Target, VapC9 PIN-like domain-containing protein: MNVVLDANALMMPFEYRLNLDLEIKRVLGNVNILVPSCILGELERLSRKRWEAKAALQLAKKYEMIEVEKLGDNGVLEAAKKLNAYVVTNDRAFARILKKEGIKVISMKQNHLVIEND

Starting nanobody (numbered sequentially along the chain): EVQLVESGGGLVQPGGSLRLSCAASGRTSSITAVGWFRQAPGKGRELVASIAANSTATYYPDSVEGRFTISRDNAKRMVYLQMNSLRAEDTAVYYCAAKVSRSSGDLADYWGQGTQVTVSS

In silico complex, binder last:
Amino acid sequence: MNVVLDANALMMPFEYRLNLDLEIKRVLGNVNILVPSCILGELERLSRKRWEAKAALQLAKKYEMIEVEKLGDNGVLEAAKKLNAYVVTNDRAFARILKKEGIKVISMKQNHLVIEND
Amino acid sequence: EVQLVESGGGLVQPGGSLRLSCAASGRTSSITAVGWFRQAPGKGRELVASIAANSTATYYPDSVEGRFTISRDNAKRMVYLQMNSLRAEDTAVYYCAAKVSRSSGDLADYWGQGTQVTVSS
């Protein structure tokens, strides 16, 4: 079972009182956590203004990377399809797109991760 | 609402070590991350270490990686910066800084007063 992180998910440990690894394990058990290659570029751009993005970029390097051809949200979607993976995101618009594509979504509510239905 | 007080700065020879401390008070339960920044004369503030409040996730830039270690003691409301193998270029005022709940995205929400670290032969 695989989980794909977007940029916002990688920033959660520094923006919220949340332990990302423990929360993923709590909701899904033991899984492979992967970061799409496009997310490194996004974090680099965000890091020019936000120190949590600098930290998230370094955190991202500790997970396995999956190479994708597409950028941004489309790159995350590409990765999720290739891996038949859950996606962790707090972006409501992107979560809606993922659900329409049949991708299972994990989001944060009150400093905890939850599996979204529908 | 959050107060940060640094201590532990001083004069040290190249190759030496110092441990900086940051004592937090006030609404510390709102802190999501703590960072150490430094500012050398005539330069901007540079992030040199950060740690998430609820995990072991840390960050170090290349300039200090392997020499500096950030840690925290939540029970004592303390964050530490262990600085080893100090060099002249590490000379700066060091600031403890805290971020609380997701904000509008600047460097940090709260800052300490700073502590001077001087590395000279």

All structures and binding outcomes below are predictions from modeled target–binder complexes, not measurements.

## Step 1: S29D

The binder bearing S29D is predicted to engage the target about as tightly as the starting design, which remains the template (the best design so far, on which each mutation is made). Position 29, in CDR1, hydrogen-bonds to target R17 through its backbone, and aspartate keeps that bond. The added negative charge forms no salt bridge with the arginine. A backbone hydrogen bond between binder R102 and target E15 disappears at no evident cost.

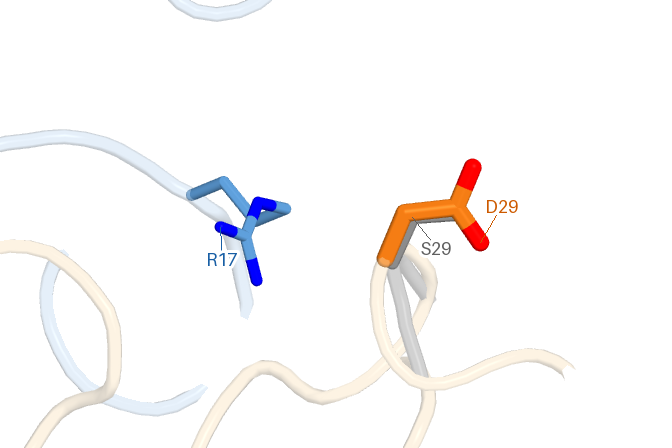
S29D beside target R17, with the old side chain in gray, the new one in orange and the target residue in blue. Here and below, any dashes link polar atoms that lie close in one sampled model; the description keeps to bonds found in a majority of the models.

## Step 2: V34M

With V34M, the modeled complex stays about as strong as before, and the template is unchanged. Valine at this CDR1 position only grazes target W51, and the longer methionine does no more.

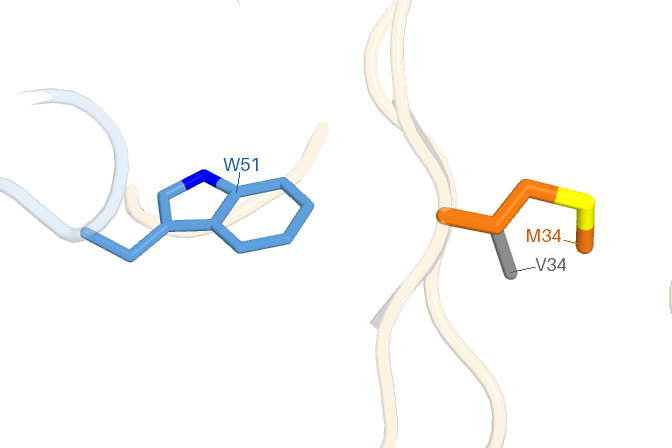
V34M with target W51.

## Step 3: T28I

The T28I variant is predicted to bind about as tightly as the template and is not kept. Both the polar threonine and the hydrophobic isoleucine make only marginal contact with target R17, so this CDR1 side chain seems to matter little. The backbone bond from binder R102 to target E15 is again lost.

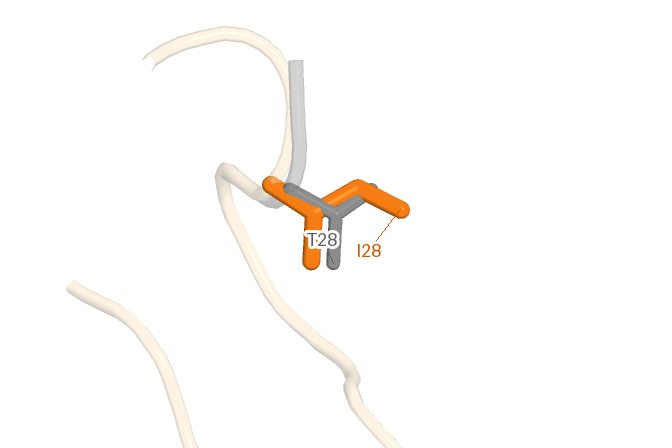
T28I, with no target residue near enough to be drawn.

## Step 4: A57V

One would expect the A57V variant to bind about as tightly as the template, so alanine stays. In CDR2, A57 rests against target F14, and the slightly larger valine reaches nothing further. Elsewhere, binder N54 loses its backbone hydrogen bond to target N19, and binder R102 loses its contacts with target E15 and Y16.

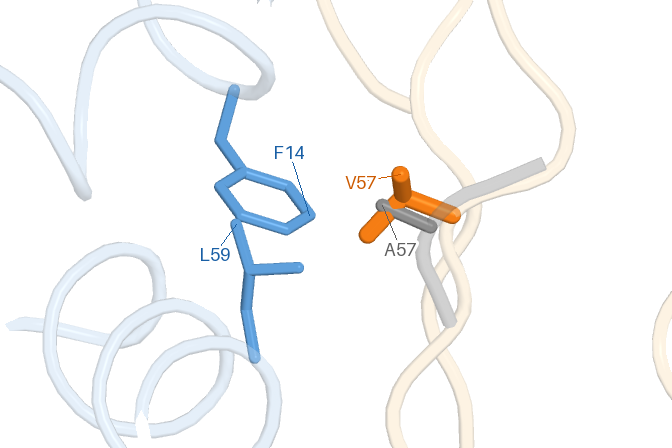
A57V with target F14 and L59.

## Step 5: T32A

Per the model, T32A probably boosts affinity for the target, and the variant becomes the template. Threonine in this CDR1 position hydrogen-bonds to the backbone of target F14 and lies against E15 and Y16. Alanine gives up the bond but keeps the packing.

The gains appear elsewhere: binder D109 forms a hydrogen bond to target W51, binder L47 meets target K54, and binder L107 meets target E15. Meanwhile, binder N54 loses its hydrogen bond to target R17, and binder R102 lets go of target E15 and Y16. The smaller side chain may allow the binder to settle into a better overall fit.

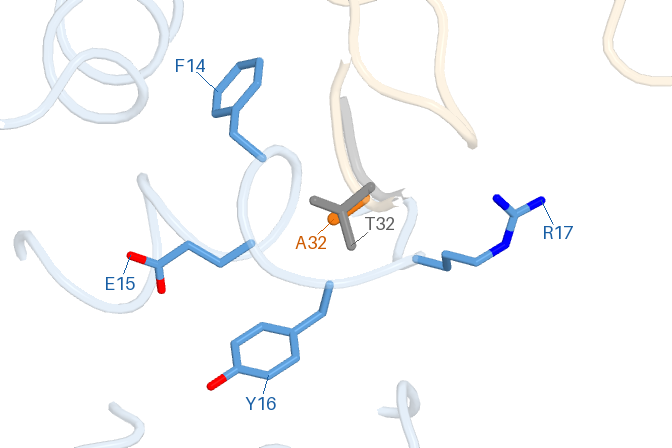
T32A with target F14, E15, Y16 and R17.

## Step 6: A33L

After A33L, the binder is predicted to hold the target far more loosely than the template does, and the mutation is dropped. In the template, this CDR1 alanine touches target F14, while leucine also reaches W51 and E52. Binder R102 regains its contacts, but binder K99 loses its salt bridge to target E52, and the D109 and L107 contacts gained in step 5 vanish. Leucine probably crowds a spot where CDR3 makes more valuable polar interactions.

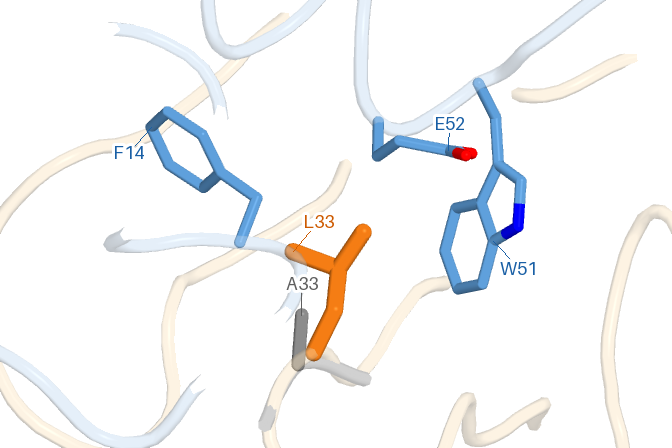
A33L with target F14, W51 and E52.

## Step 7: L107S

The L107S variant is computed to bind more tightly than the template, and the mutation is carried forward with T32A. Leucine in this CDR3 position leans on target E15, whereas serine has no persistent contact with the target. The contacts alone do not explain the gain, though a small polar group may suit the surroundings of a charged glutamate better than a hydrophobic one.

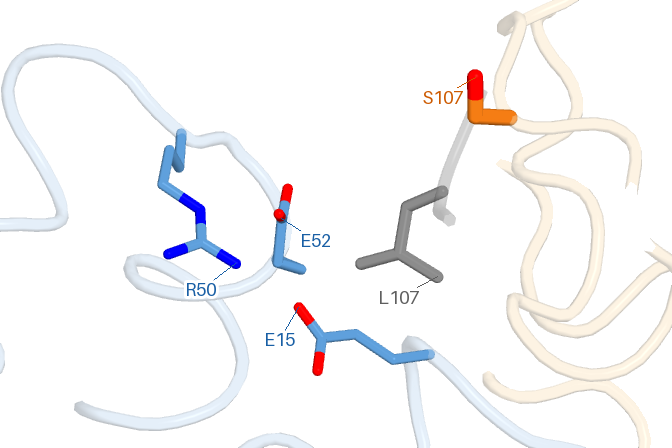
L107S with target E15, R50 and E52.

## Step 8: N54V

Owing to N54V, the modeled complex strengthens, and the mutation joins the template. Going into this step, the CDR2 asparagine is modeled against target R17, hydrogen-bonded to it once more, with a backbone bond to target N19 as well. Valine makes neither bond and instead nestles against target R17 and L18. Nonpolar contact with the leucine and the arginine's carbon chain plausibly outweighs hydrogen bonds for which water can compete.

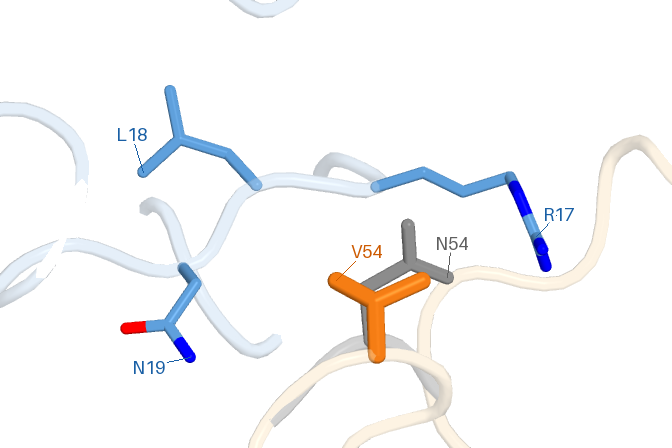
N54V with target R17, L18 and N19.

## Step 9: V34M

On the current template, V34M is predicted to leave binding about as tight as before, and it is not kept. As in step 2, either side chain only brushes target W51. Binder A97 now touches W51, and binder R102 gains packing and a backbone bond with target E15, while binder G105 loses its backbone bond to target Y16. These shifts appear to bring no net benefit.

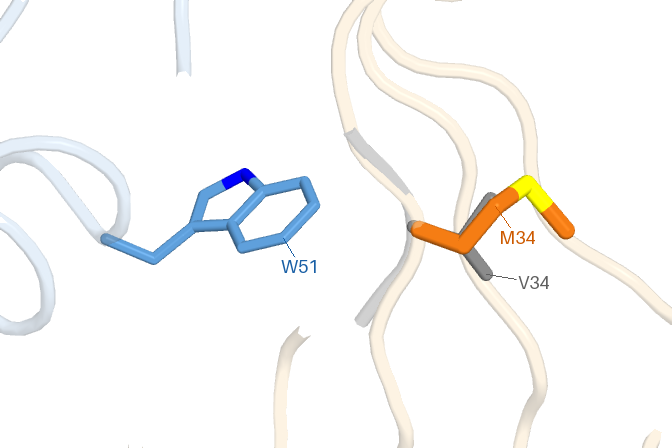
V34M with target W51.

## Step 10: A57F

One would expect the A57F variant to bind more tightly than the template, which it replaces. Alanine touches only target F14, while phenylalanine keeps that contact and extends to Q58, L59 and K62 on a target helix. An aromatic ring suits both the hydrophobic residues and the carbon stems of glutamine and lysine. Valine reached no new partner in step 4, albeit on an earlier template, which suggests that this position needs reach as well as hydrophobicity.

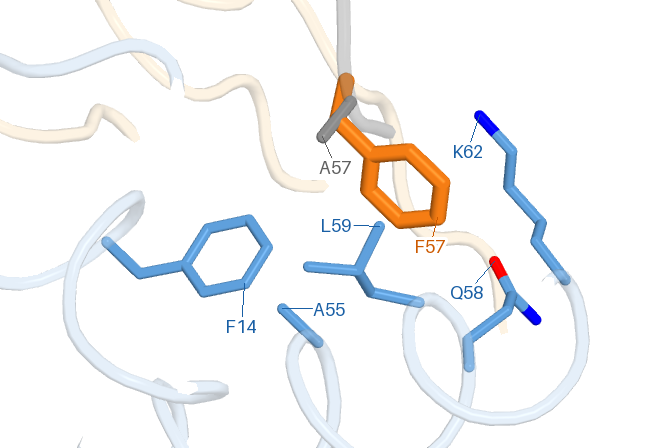
A57F with target F14, A55, Q58, L59 and K62.

## Step 11: S29E

Per the model, S29E probably does not alter affinity, and serine stays. Like aspartate, glutamate preserves the backbone hydrogen bond to target R17 without adding a salt bridge. Binder F57 slips off target K62 with no apparent penalty.

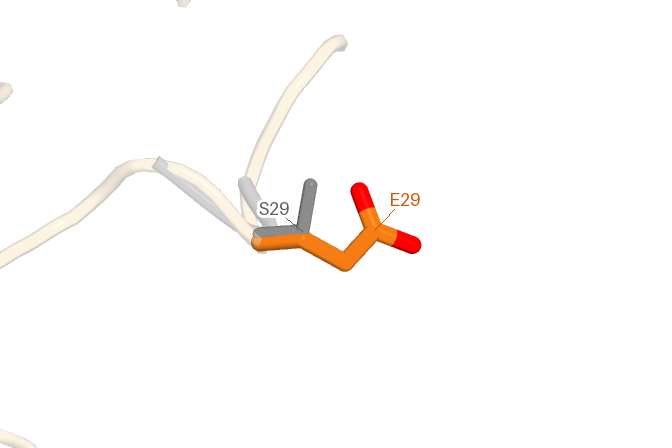
S29E, with no target residue close enough to be shown.

## Step 12: S50W

After S50W, the binder is expected to hold the target far more loosely than the template does, so the mutation is discarded. The small CDR2 serine sits against target W51. Tryptophan loses that contact and touches target F14 instead. The likely problem is bulk, since a large ring here may intrude on the space where the target's own tryptophan rests.

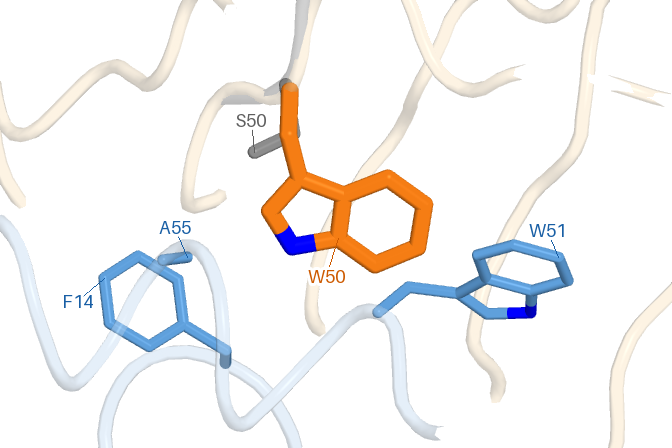
S50W with target F14, W51 and A55.

## Step 13: A52I

The binder bearing A52I is predicted to engage the target less tightly than the template, which keeps its alanine. This CDR2 residue touches target F14, and isoleucine adds P13. Binder V54 also gains a backbone bond to target N19, and binder F57 reaches target A55. However, binder S50 and D109 stop packing against target W51, and binder K99 leaves target E15. The branched side chain may shift the binder, trading a snug fit around W51 for less useful contacts.

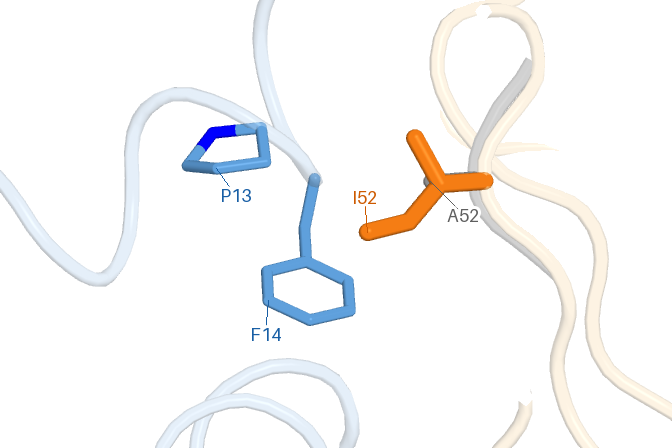
A52I with target P13 and F14.

## Step 14: G35V

Owing to G35V, the modeled complex weakens, and the mutation is not kept. Glycine, at the end of CDR1, hardly contacts target W51. Valine presses directly on the ring, but binder D109 loses both its hydrogen bond and its packing with W51. The absence of a side chain at position 35 seems to leave room for that pairing.

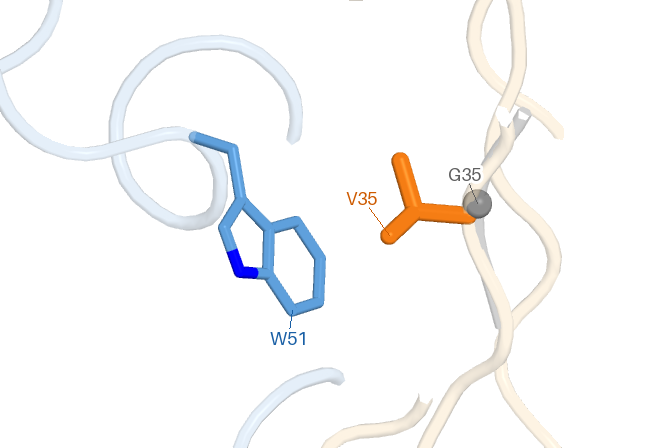
G35V with target W51.

## Step 15: S29F

The S29F variant is predicted to bind less tightly than the template and is set aside. Phenylalanine only skims target R17 and loses the backbone bond that serine, aspartate and glutamate all make. Binder S55, F57 and Y60 also lose contacts with target N19, K62 and Q58, respectively.

Binder A33 gains a backbone bond to target F14 and binder A53 meets target R17, but binder R72 now brings its positive charge close to R17 too. The bulky ring probably rearranges this edge of the interface in a way that the polar side chains do not.

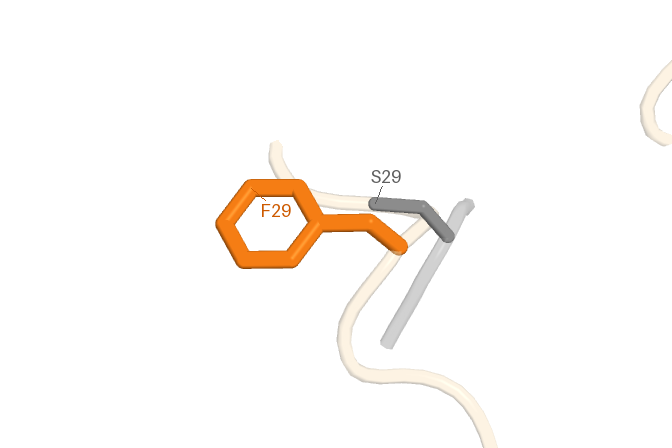
S29F, with no target residue near enough to appear.

## Step 16: G35N

One would expect the G35N variant to bind far more weakly than the template, so glycine stays. Like valine, asparagine lies against target W51, which glycine scarcely touches, and binder D109 loses its hold on that residue. This time binder S50 also parts from W51, and D109 ends up near the like-charged target E52. Crowding would account for both results at position 35, and charge repulsion may contribute to the larger loss here.

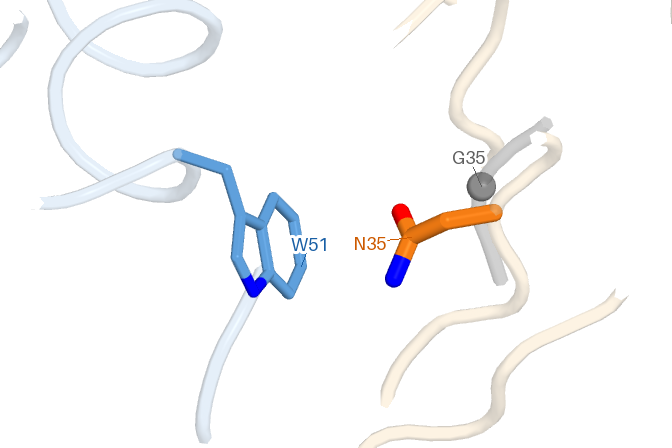
G35N with target W51.

## The final design

The best design carries T32A, N54V, A57F and L107S. It is predicted to bind far more tightly than the starting nanobody, and its interface is modeled with confidence.

Final sequence: EVQLVESGGGLVQPGGSLRLSCAASGRTSSIAAVGWFRQAPGKGRELVASIAAVSTFTYYPDSVEGRFTISRDNAKRMVYLQMNSLRAEDTAVYYCAAKVSRSSGDSADYWGQGTQVTVSS

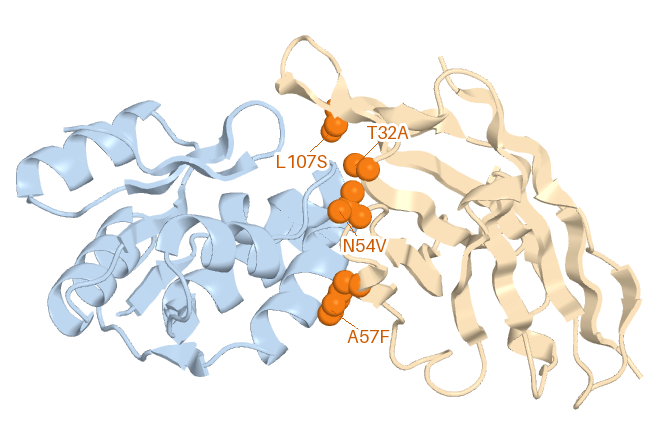
The whole final complex, with the target in pale blue, the binder in pale orange and the side chains that differ from the start as orange spheres.

## What the target wants from a binder

The predictions favor a binder that leaves room for the target's aromatic F14 and W51. Small binder residues, A33, G35, S50 and A52, provide that room. Framework F37 and L47 give W51 a hydrophobic surface, while in CDR3 the acidic D109 hydrogen-bonds to it and the basic K99 pairs with target E52.

Around this center, the predictions favor nonpolar side chains sized to each site: alanine at binder position 32 against target E15 and Y16, valine at 54 against target R17 to N19, and phenylalanine at 57 spanning target F14, Q58, L59 and K62. Binder Y59 adds a second ring along the same helix. At binder position 107, a small polar serine is preferred to leucine. Backbone hydrogen bonds complete the interface, from binder S29 and I31 to target R17, from Y60 to target Q58 and from G105 to target Y16.

The predictions argue against added bulk at binder positions 33, 35, 50 and 52, and against an aromatic ring at 29, where acidic residues are tolerated. Above all, they disfavor new contacts that come at the expense of the fit around target W51.